Side chains at the interface of a minibinder and a DUF7673 protein

Our starting design is a 79-residue minibinder that lays its β-sheet against a DUF7673 domain-containing protein from Thioalkalivibrio. Every structure and outcome here is a computed prediction, untested by experiment.

The target sequence: MPRIATVDADQALDRLLDVALNHSGQARSVRRVLLACYNAPEWPLDLSDLRGLDPDLQASALTAIGLFMEGSDLYKHRPEAPWQAIWDLACQETEDGDRTR

The starting binder: SPGSGKYIVAELGFKMDGKEYVLIVILNLNSKRAWAINYQATNPKKPLMKEIPVNENGEVIVDEKLLKELVKELEKILQ

In silico complex, binder last:
């Protein structure tokens, strides 16, 4: 993991959105980070999703969080992104994997 | 992509009062706003996420004073 990285926000979002619809082990965490920056009430940020990401994805995820902290809703920033598909996958994963509710 | 920008994302390890800490610092090079994030909290759903100062040159100066303030805030969250 790099100690310092310079990250372009558009490239970071493109990378995260590309990963969000695939079936890799990190896609679950990426979906949750994106949704936290999209609609915080239903998807509170969970930093354990950041700790498990490869360094490149972690830097991208932190950049998305930075945009959110500055008041930039990702839905408005990327309105053409497949947010409904991302949301549906995250909901399905929560139902399938939730053993502590 | 108006409003987007370039971010400096840095991970800083340090020791204070015998404890080890890791802070993530995020700086937006366009807006000149910065935040500190800590994910070592016992509950990762209650992170330290605090806006921190940026100087006249657009830089974040991570000195002992800032680190003491951030650790104080983190300890409040852990309670």
């Amino acid at each position: 993991m790099p100690r310092i990285a310079t990250v372009d926000a558009d490239q970071a979002l493109d990378r995260l959105l590309d990963v969000a619809l695939n079936h890799s082990g990190q896609a679950r965490s990426v979906r949750r980070v994106l949704l936290a920056c999209y609609n915080a009430p239903e998807w509170p940020l969970d930093l354990s999703d950041l700790r498990g990401l490869d360094p490149d994805l972690q830097a991208s995820a932190l950049t998305a969080i930075g945009l959110f902290m500055e008041g930039s809703d990702l839905y408005k920033h990327r309105p053409e992104a497949p947010w409904q598909a991302i949301w549906d996958l995250a909901c399905q994963e929560t139902e399938d994997g939730d053993r502590t509710r | 992509s108006p409003g987007s920008g370039k971010y400096i994302v840095a991970e800083l390890g340090f020791k204070m009062d015998g404890k080890e800490y890791v802070l993530i610092v995020i700086l937006n090079l366009n807006s000149k706003r910065a935040w500190a994030i800590n994910y070592q909290a016992t509950n990762p759903k209650k992170p330290l996420m605090k806006e921190i100062p940026v100087n006249e040159n657009g830089e974040v100066i991570v000195d002992e004073k800032l680190l003491k303030e951030l650790v104080k805030e983190l300890e409040k969250i852990l309670q």

The binder's first strand pairs with a target strand, with backbone hydrogen bonds running from binder Tyr7, Val9 and Glu11 to target Val7, Ala5 and Arg3. Side chains from the sheet cover a target helix bearing Leu62, Met69 and Glu70, while binder Tyr39, Pro44 and Pro47 gather around target Leu47. Each variant makes its replacements in the best binder so far, which we call the parent.

What would you expect from Val9→Lys, in the first strand? Expect much weaker binding. Valine rests against target Leu62 while its backbone pairs with target Ala5, but with lysine no reliable bound arrangement emerges. The likely difficulty is putting a long, charged side chain into a nonpolar contact.

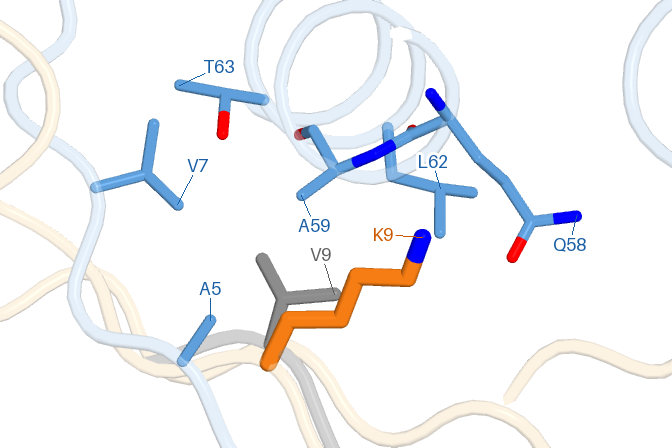
Val9→Lys is overlaid on the parent's pose near target Ala5, Ala59 and Leu62, with the old side chain gray, the new one orange and target residues blue. The close-ups each come from a single predicted structure, whose polar contacts are dashed; the text counts only contacts that most of the models share.

Consider Lys6→Glu, Tyr7→Glu and Ile37→Val together. Do they raise, lower or preserve binding? They are predicted to lower it sharply. In the parent's first strand, Lys6 touches target Thr6, and Tyr7 spreads over target Ala9, Thr63, Gly66 and Leu67 and hydrogen-bonds to Glu70. Binder Ile37, in the third strand, only grazes the target. The variant cannot be placed with confidence. Trading a broad ring for an acid near target Glu70 is a plausible cause, though the replacements are not separated.

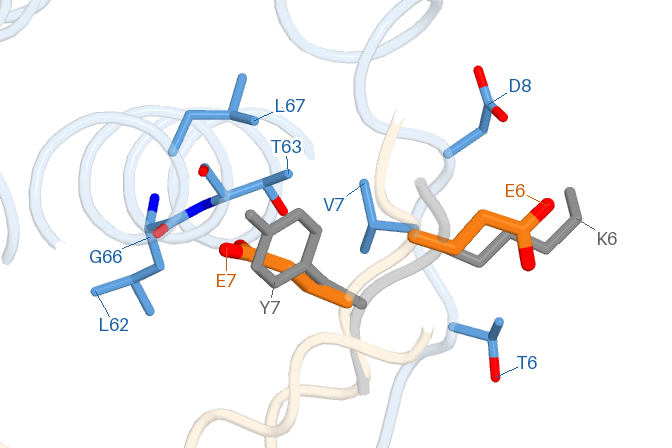
Tyr7→Glu and Lys6→Glu are overlaid on the parent's pose beside target Thr6, Asp8, Thr63 and Leu67.

What is your best estimate for Tyr39→Phe with Lys76→Glu: is binding strengthened, weakened or preserved? Roughly preserved, by this prediction, so the parent stays. Tyr39, in the third strand, leans on target Leu47 and Arg51, whereas phenylalanine meets target Leu47, Leu50, Gln58 and Leu62. Position 76, in the binder's helix, makes no lasting contact either way. The tyrosine hydroxyl seems dispensable.

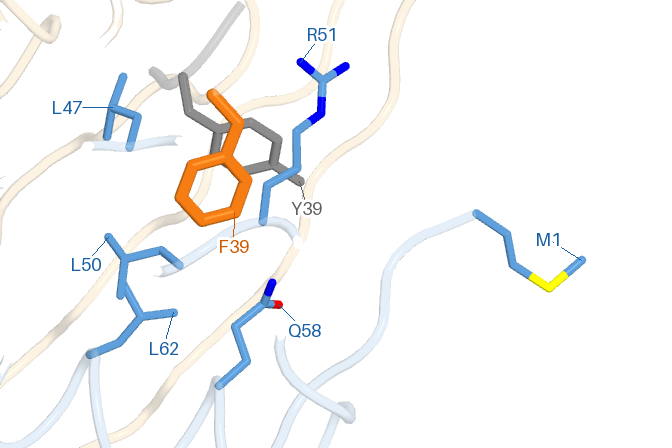
Tyr39→Phe is shown among target Leu47, Leu50, Arg51, Gln58 and Leu62.

Compare the parent with a variant carrying Pro2→Tyr, Ile8→Ser and Asn28→Tyr: which binds more tightly? The parent, by a wide computed margin. Its loop residue Pro2 brushes target His77, Ile8 lies against target Thr6, and Asn28, in the second strand, hydrogen-bonds to target Glu70. The variant finds no convincing fit, so we cannot tell whether lost packing or added bulk matters more.

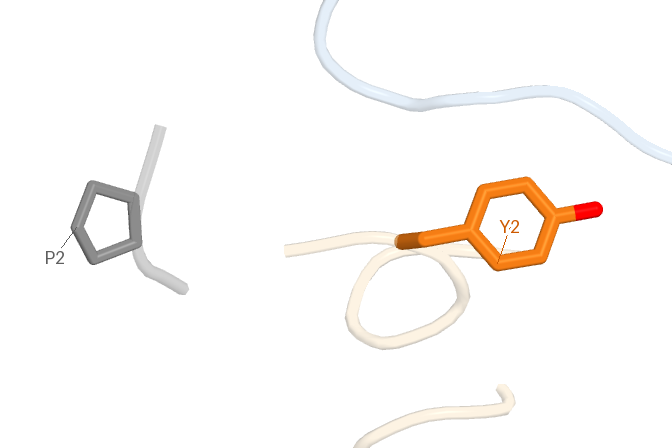
Pro2→Tyr is overlaid on the parent's pose, with no target residue near enough to draw.

Would a variant with Tyr7→Glu, Glu11→Leu and Leu29→Arg outcompete the parent? No, it is predicted to lose heavily. Besides removing the ring, it alters Glu11, whose backbone pairs with target Arg3, and Leu29, a loop residue that skims target Thr6. Its position on the target is uncertain. Both variants with Glu7 fare badly, which adds to our suspicion without isolating that replacement.

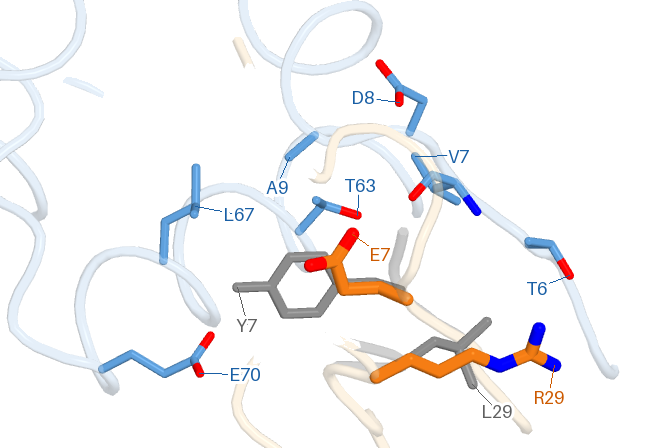
Tyr7→Glu and Leu29→Arg are overlaid on the parent's pose near target Thr6, Ala9, Leu67 and Glu70.

Is Val9→Arg with Asn28→Ser a gain or a loss for binding, in your view? A large predicted loss. The parent uses these side chains to reach target Leu62 and Glu70 respectively, and the variant yields no dependable complex. Arginine may well repeat lysine's difficulty at position 9, while the serine's own effect cannot be read from this pair.

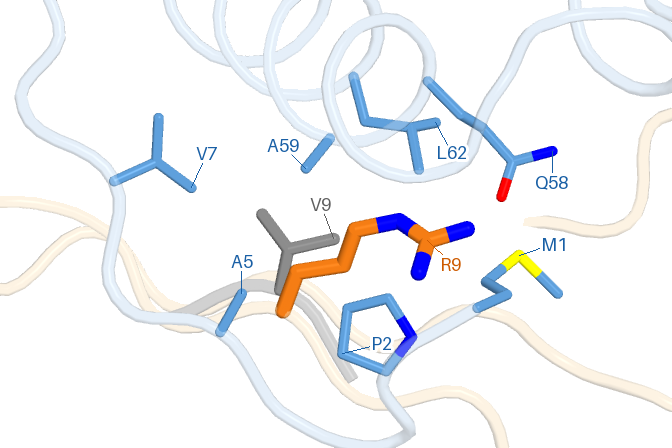
Val9→Arg is overlaid on the parent's pose beside target Ala5, Gln58, Ala59 and Leu62.

What would you expect from Val9→Asn, Arg33→Tyr and Pro44→Tyr? Expect far weaker binding. In the parent, Val9 meets target Leu62, third-strand Arg33 just reaches target Glu70, and loop residue Pro44 nestles against target Leu47 and shares a backbone hydrogen bond with it. No trustworthy placement emerges for the variant. A polar amide at position 9 could be responsible, as could a loop deprived of proline's stiffness.

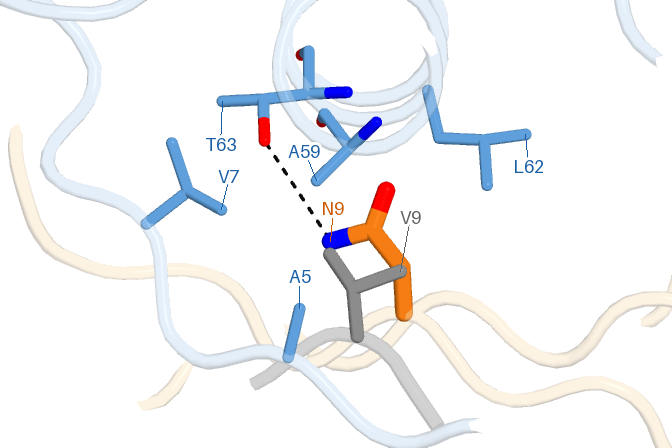
Val9→Asn is shown with target Ala5, Val7, Ala59, Leu62 and Thr63.

Consider Tyr39→Phe with Ala41→Pro. Does the pair raise, lower or preserve binding? It raises predicted binding greatly, and this variant becomes the parent. Phenylalanine keeps tyrosine's contacts with target Leu47 and Arg51, and loop position 41 has no steady partner before or after, so the contacts do not explain the gain. Since Phe39 made little difference alongside Glu76, proline may be helping by shaping the loop, but it is not tested alone.

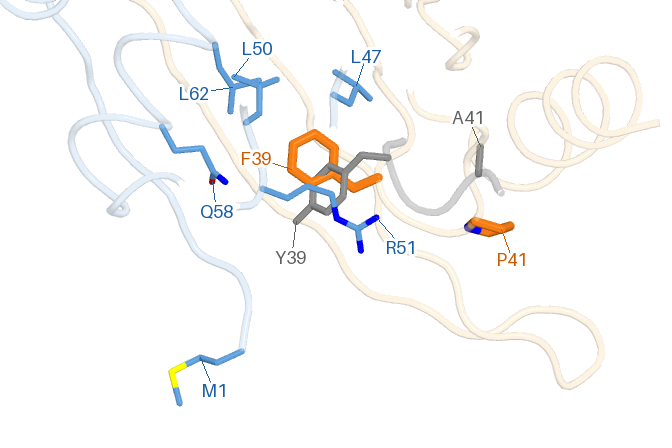
Tyr39→Phe and Ala41→Pro are shown with target Leu47, Leu50, Arg51 and Leu62.

Would you estimate that Gly3→Leu, Ile8→Asp and Ala10→Ile strengthen, weaken or preserve binding? They weaken it greatly, by this prediction. Leu3 turns a glancing loop contact into packing against target Asp10, Leu67 and His77. Asp8 exchanges isoleucine's packing on target Thr6 for a hydrogen bond and adds a salt bridge to target Arg3, while position 10 shifts from target Ile4 to Met1. These contacts hardly account for the loss. Perhaps aspartate, a poor strand former, unsettles the pairing edge.

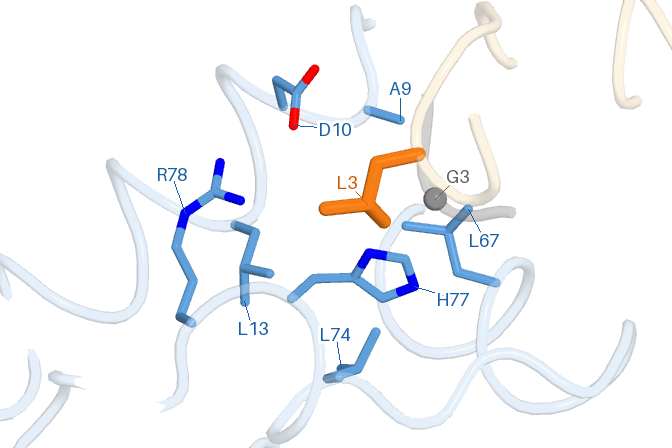
Gly3→Leu is shown near target Asp10, Leu67 and His77.

Compare the Gly5→Glu variant with the parent: which binds more tightly? Neither, as modelled, and the parent stays. This loop position keeps its backbone hydrogen bond to target Ala9. The new acid sits near the like charge of target Glu70, while binder Ser4 gains a hydrogen bond to target Asp8, and the two effects may offset each other.

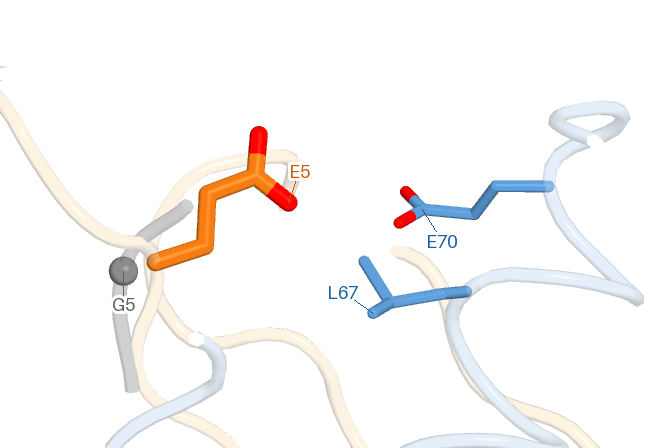
Gly5→Glu is shown beside target Leu67 and Glu70.

Would the Ile26→Thr variant outcompete the parent? No, its predicted binding is far weaker. Isoleucine reaches from the second strand to press on target Leu62, whereas threonine scarcely meets Leu62 or Gly66. Binder Trp35 also loses its contact with target Glu70. This single replacement suggests that the target helix needs a substantial nonpolar side chain here.

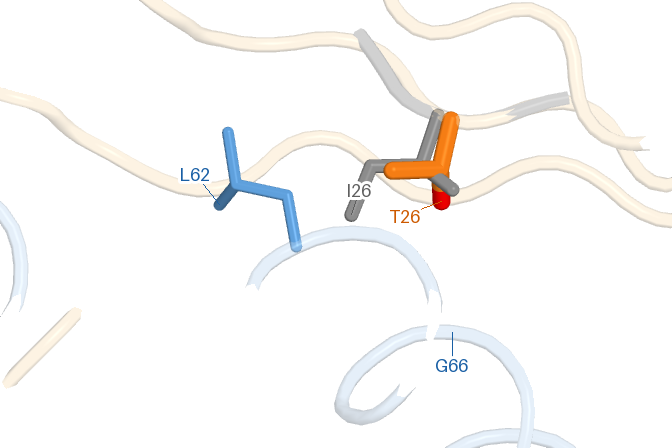
Ile26→Thr is shown opposite target Leu62 and Gly66.

Would you call Asn28→Ser, on its own, a gain or a loss? A predicted gain, and it is carried into the new parent. Asparagine's hydrogen bond and packing with target Glu70 dwindle to a light touch. Elsewhere, binder Ile37 gains contact with target Met69 and binder Tyr7 loses target Gly66. Perhaps the smaller side chain lets the sheet settle differently. The result also points to arginine as the trouble in the earlier Val9→Arg, Asn28→Ser variant.

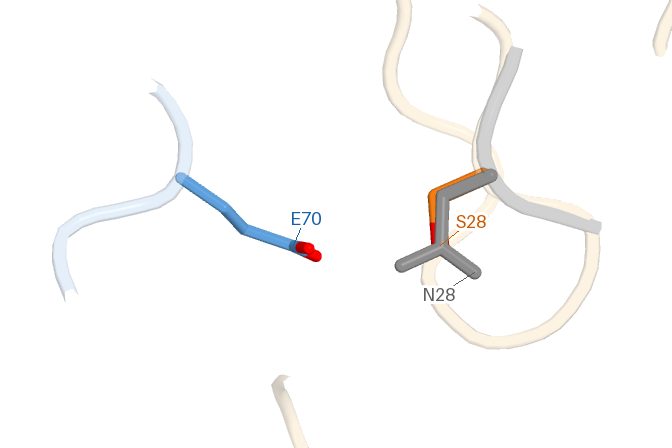
Asn28→Ser is shown next to target Glu70.

What would you expect from the loop replacements Gly5→Tyr and Pro47→Leu? Expect weaker binding. Tyr5 keeps the backbone bond to target Ala9 and adds contacts with target Leu67 and His77, and the binder's new leucine touches target Leu47 as proline did. Among other shifts, binder Lys6 gains a salt bridge to target Asp8, but binder Ile26 and Ile37 lose target Gly66 and Met69 respectively. Gains at the rim may come at the expense of central packing.

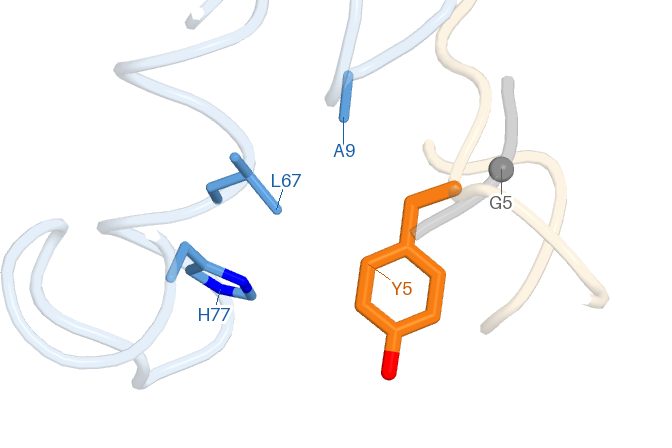
Gly5→Tyr is shown with target Ala9, Leu67 and His77.

Consider Leu12→Val, Ile24→Val and Ser28→Val, in the first two strands. Do they raise, lower or preserve binding? They lower predicted binding steeply. Val12 retains only a trace of leucine's contact with target Pro2, Val24 still meets target Leu62, and Val28 lies more fully against target Glu70 than serine did. Although some packing appears elsewhere, binder Phe39 and Pro44 come away from target Leu47, and binder Ile37 from target Met69. The sheet seems to sit differently, and no one valine can be blamed.

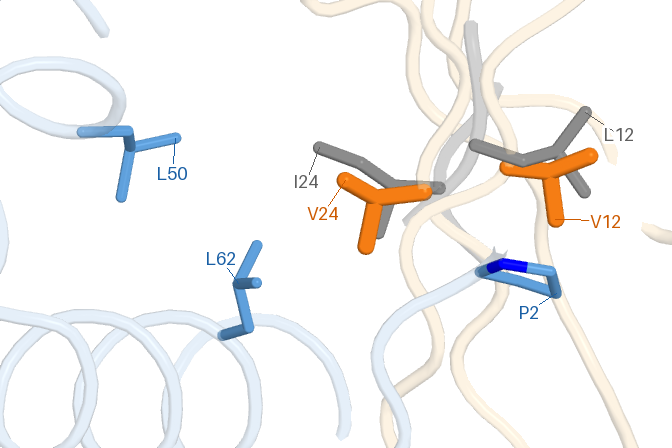
Ile24→Val and Leu12→Val are shown with target Pro2, Leu50 and Leu62.

What is your estimate for Val9→Phe: stronger, weaker or unchanged binding? Weaker, by this prediction. The ring keeps valine's backbone bond and its contacts with target Ala5 and Leu62, but swaps target Ala59 for Val7 and Thr63. Next door, binder Ala10 loses target Ile4. Phenylalanine seems better tolerated than a charge, yet probably too bulky for the strands to lie comfortably together.

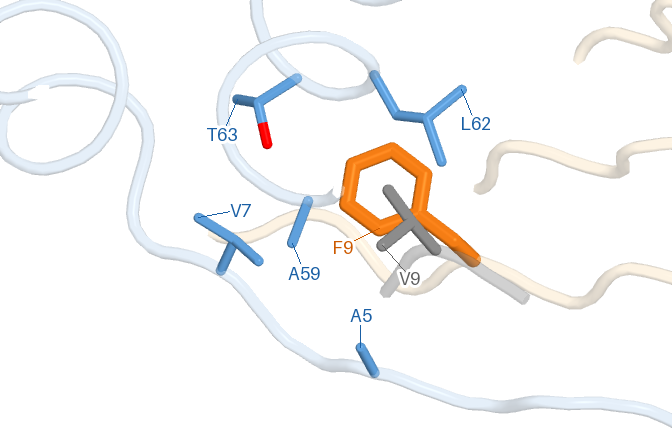
Val9→Phe is shown among target Ala5, Val7, Ala59, Leu62 and Thr63.

Compare the parent with a variant carrying Gly5→Pro, Tyr7→Phe and Trp35→Phe: which binds more tightly? The variant is predicted to, and its replacements are kept. Pro5 preserves the backbone bond to target Ala9 and now rests against it too. Phe7 gives up the hydrogen bond to target Glu70 but covers Gly66 and Glu70 as well as Ala9, Thr63 and Leu67. Phe35, in the third strand, meets target Met69 and Glu70 as tryptophan did. Binder Ser4 gains a hydrogen bond to target Asp10, and binder Lys6 a salt bridge to target Asp8. A stiffer loop and a better seated ring may both help, but the credit belongs to the set.

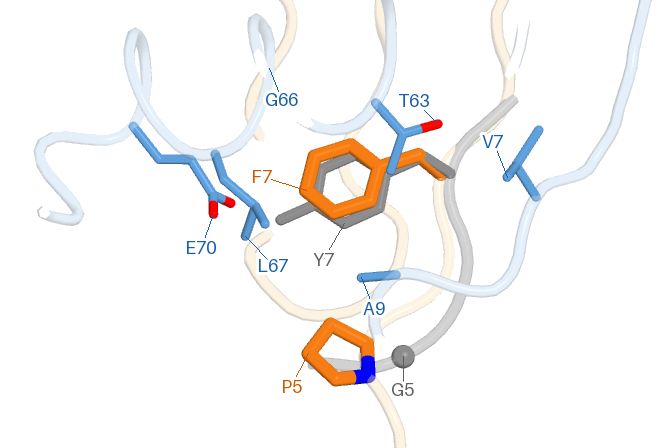
Tyr7→Phe and Gly5→Pro are shown with target Ala9, Thr63, Gly66, Leu67 and Glu70.

That variant is the best overall, predicted to bind far better than the start. It carries Gly5→Pro, Tyr7→Phe, Asn28→Ser, Trp35→Phe, Tyr39→Phe and Ala41→Pro.

Its sequence: SPGSPKFIVAELGFKMDGKEYVLIVILSLNSKRAFAINFQPTNPKKPLMKEIPVNENGEVIVDEKLLKELVKELEKILQ

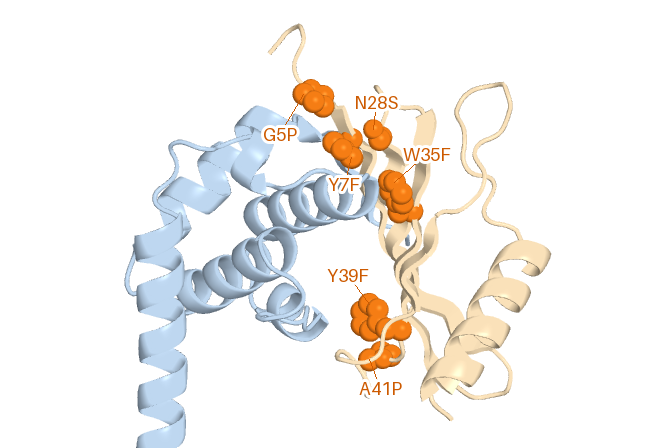
The whole final complex is shown with the target pale blue, the binder pale orange and side chains that differ from the start as orange spheres.

So what does this target want from a binder? The predictions favor an edge strand that pairs through the backbone at binder positions 7, 9 and 11, backed by nonpolar side chains fitted to the target helix. That means an aromatic ring at 7, a compact valine at 9 and a full-sized hydrophobic residue such as isoleucine at 26. Small serine is preferred to asparagine at 28, where it hydrogen-bonds to target Glu70 in the final model. Phenylalanine serves at 35 and 39, against target Met69 and Leu47 respectively. Prolines at 5 and 41 belong to favored combinations, with the backbone of Pro41 bonding to target Arg51 in the final complex.

The predictions disfavor positive charge or extra bulk at binder position 9 and a smaller, polar residue at 26. Less certainly, because those replacements come in groups, they disfavor acid at 7, polar residues at 8 and loss of the prolines at 44 and 47. Added contacts alone are a poor guide, since the favored designs are those that keep the strand paired and the packing around target Leu47, Leu62 and Met69 intact.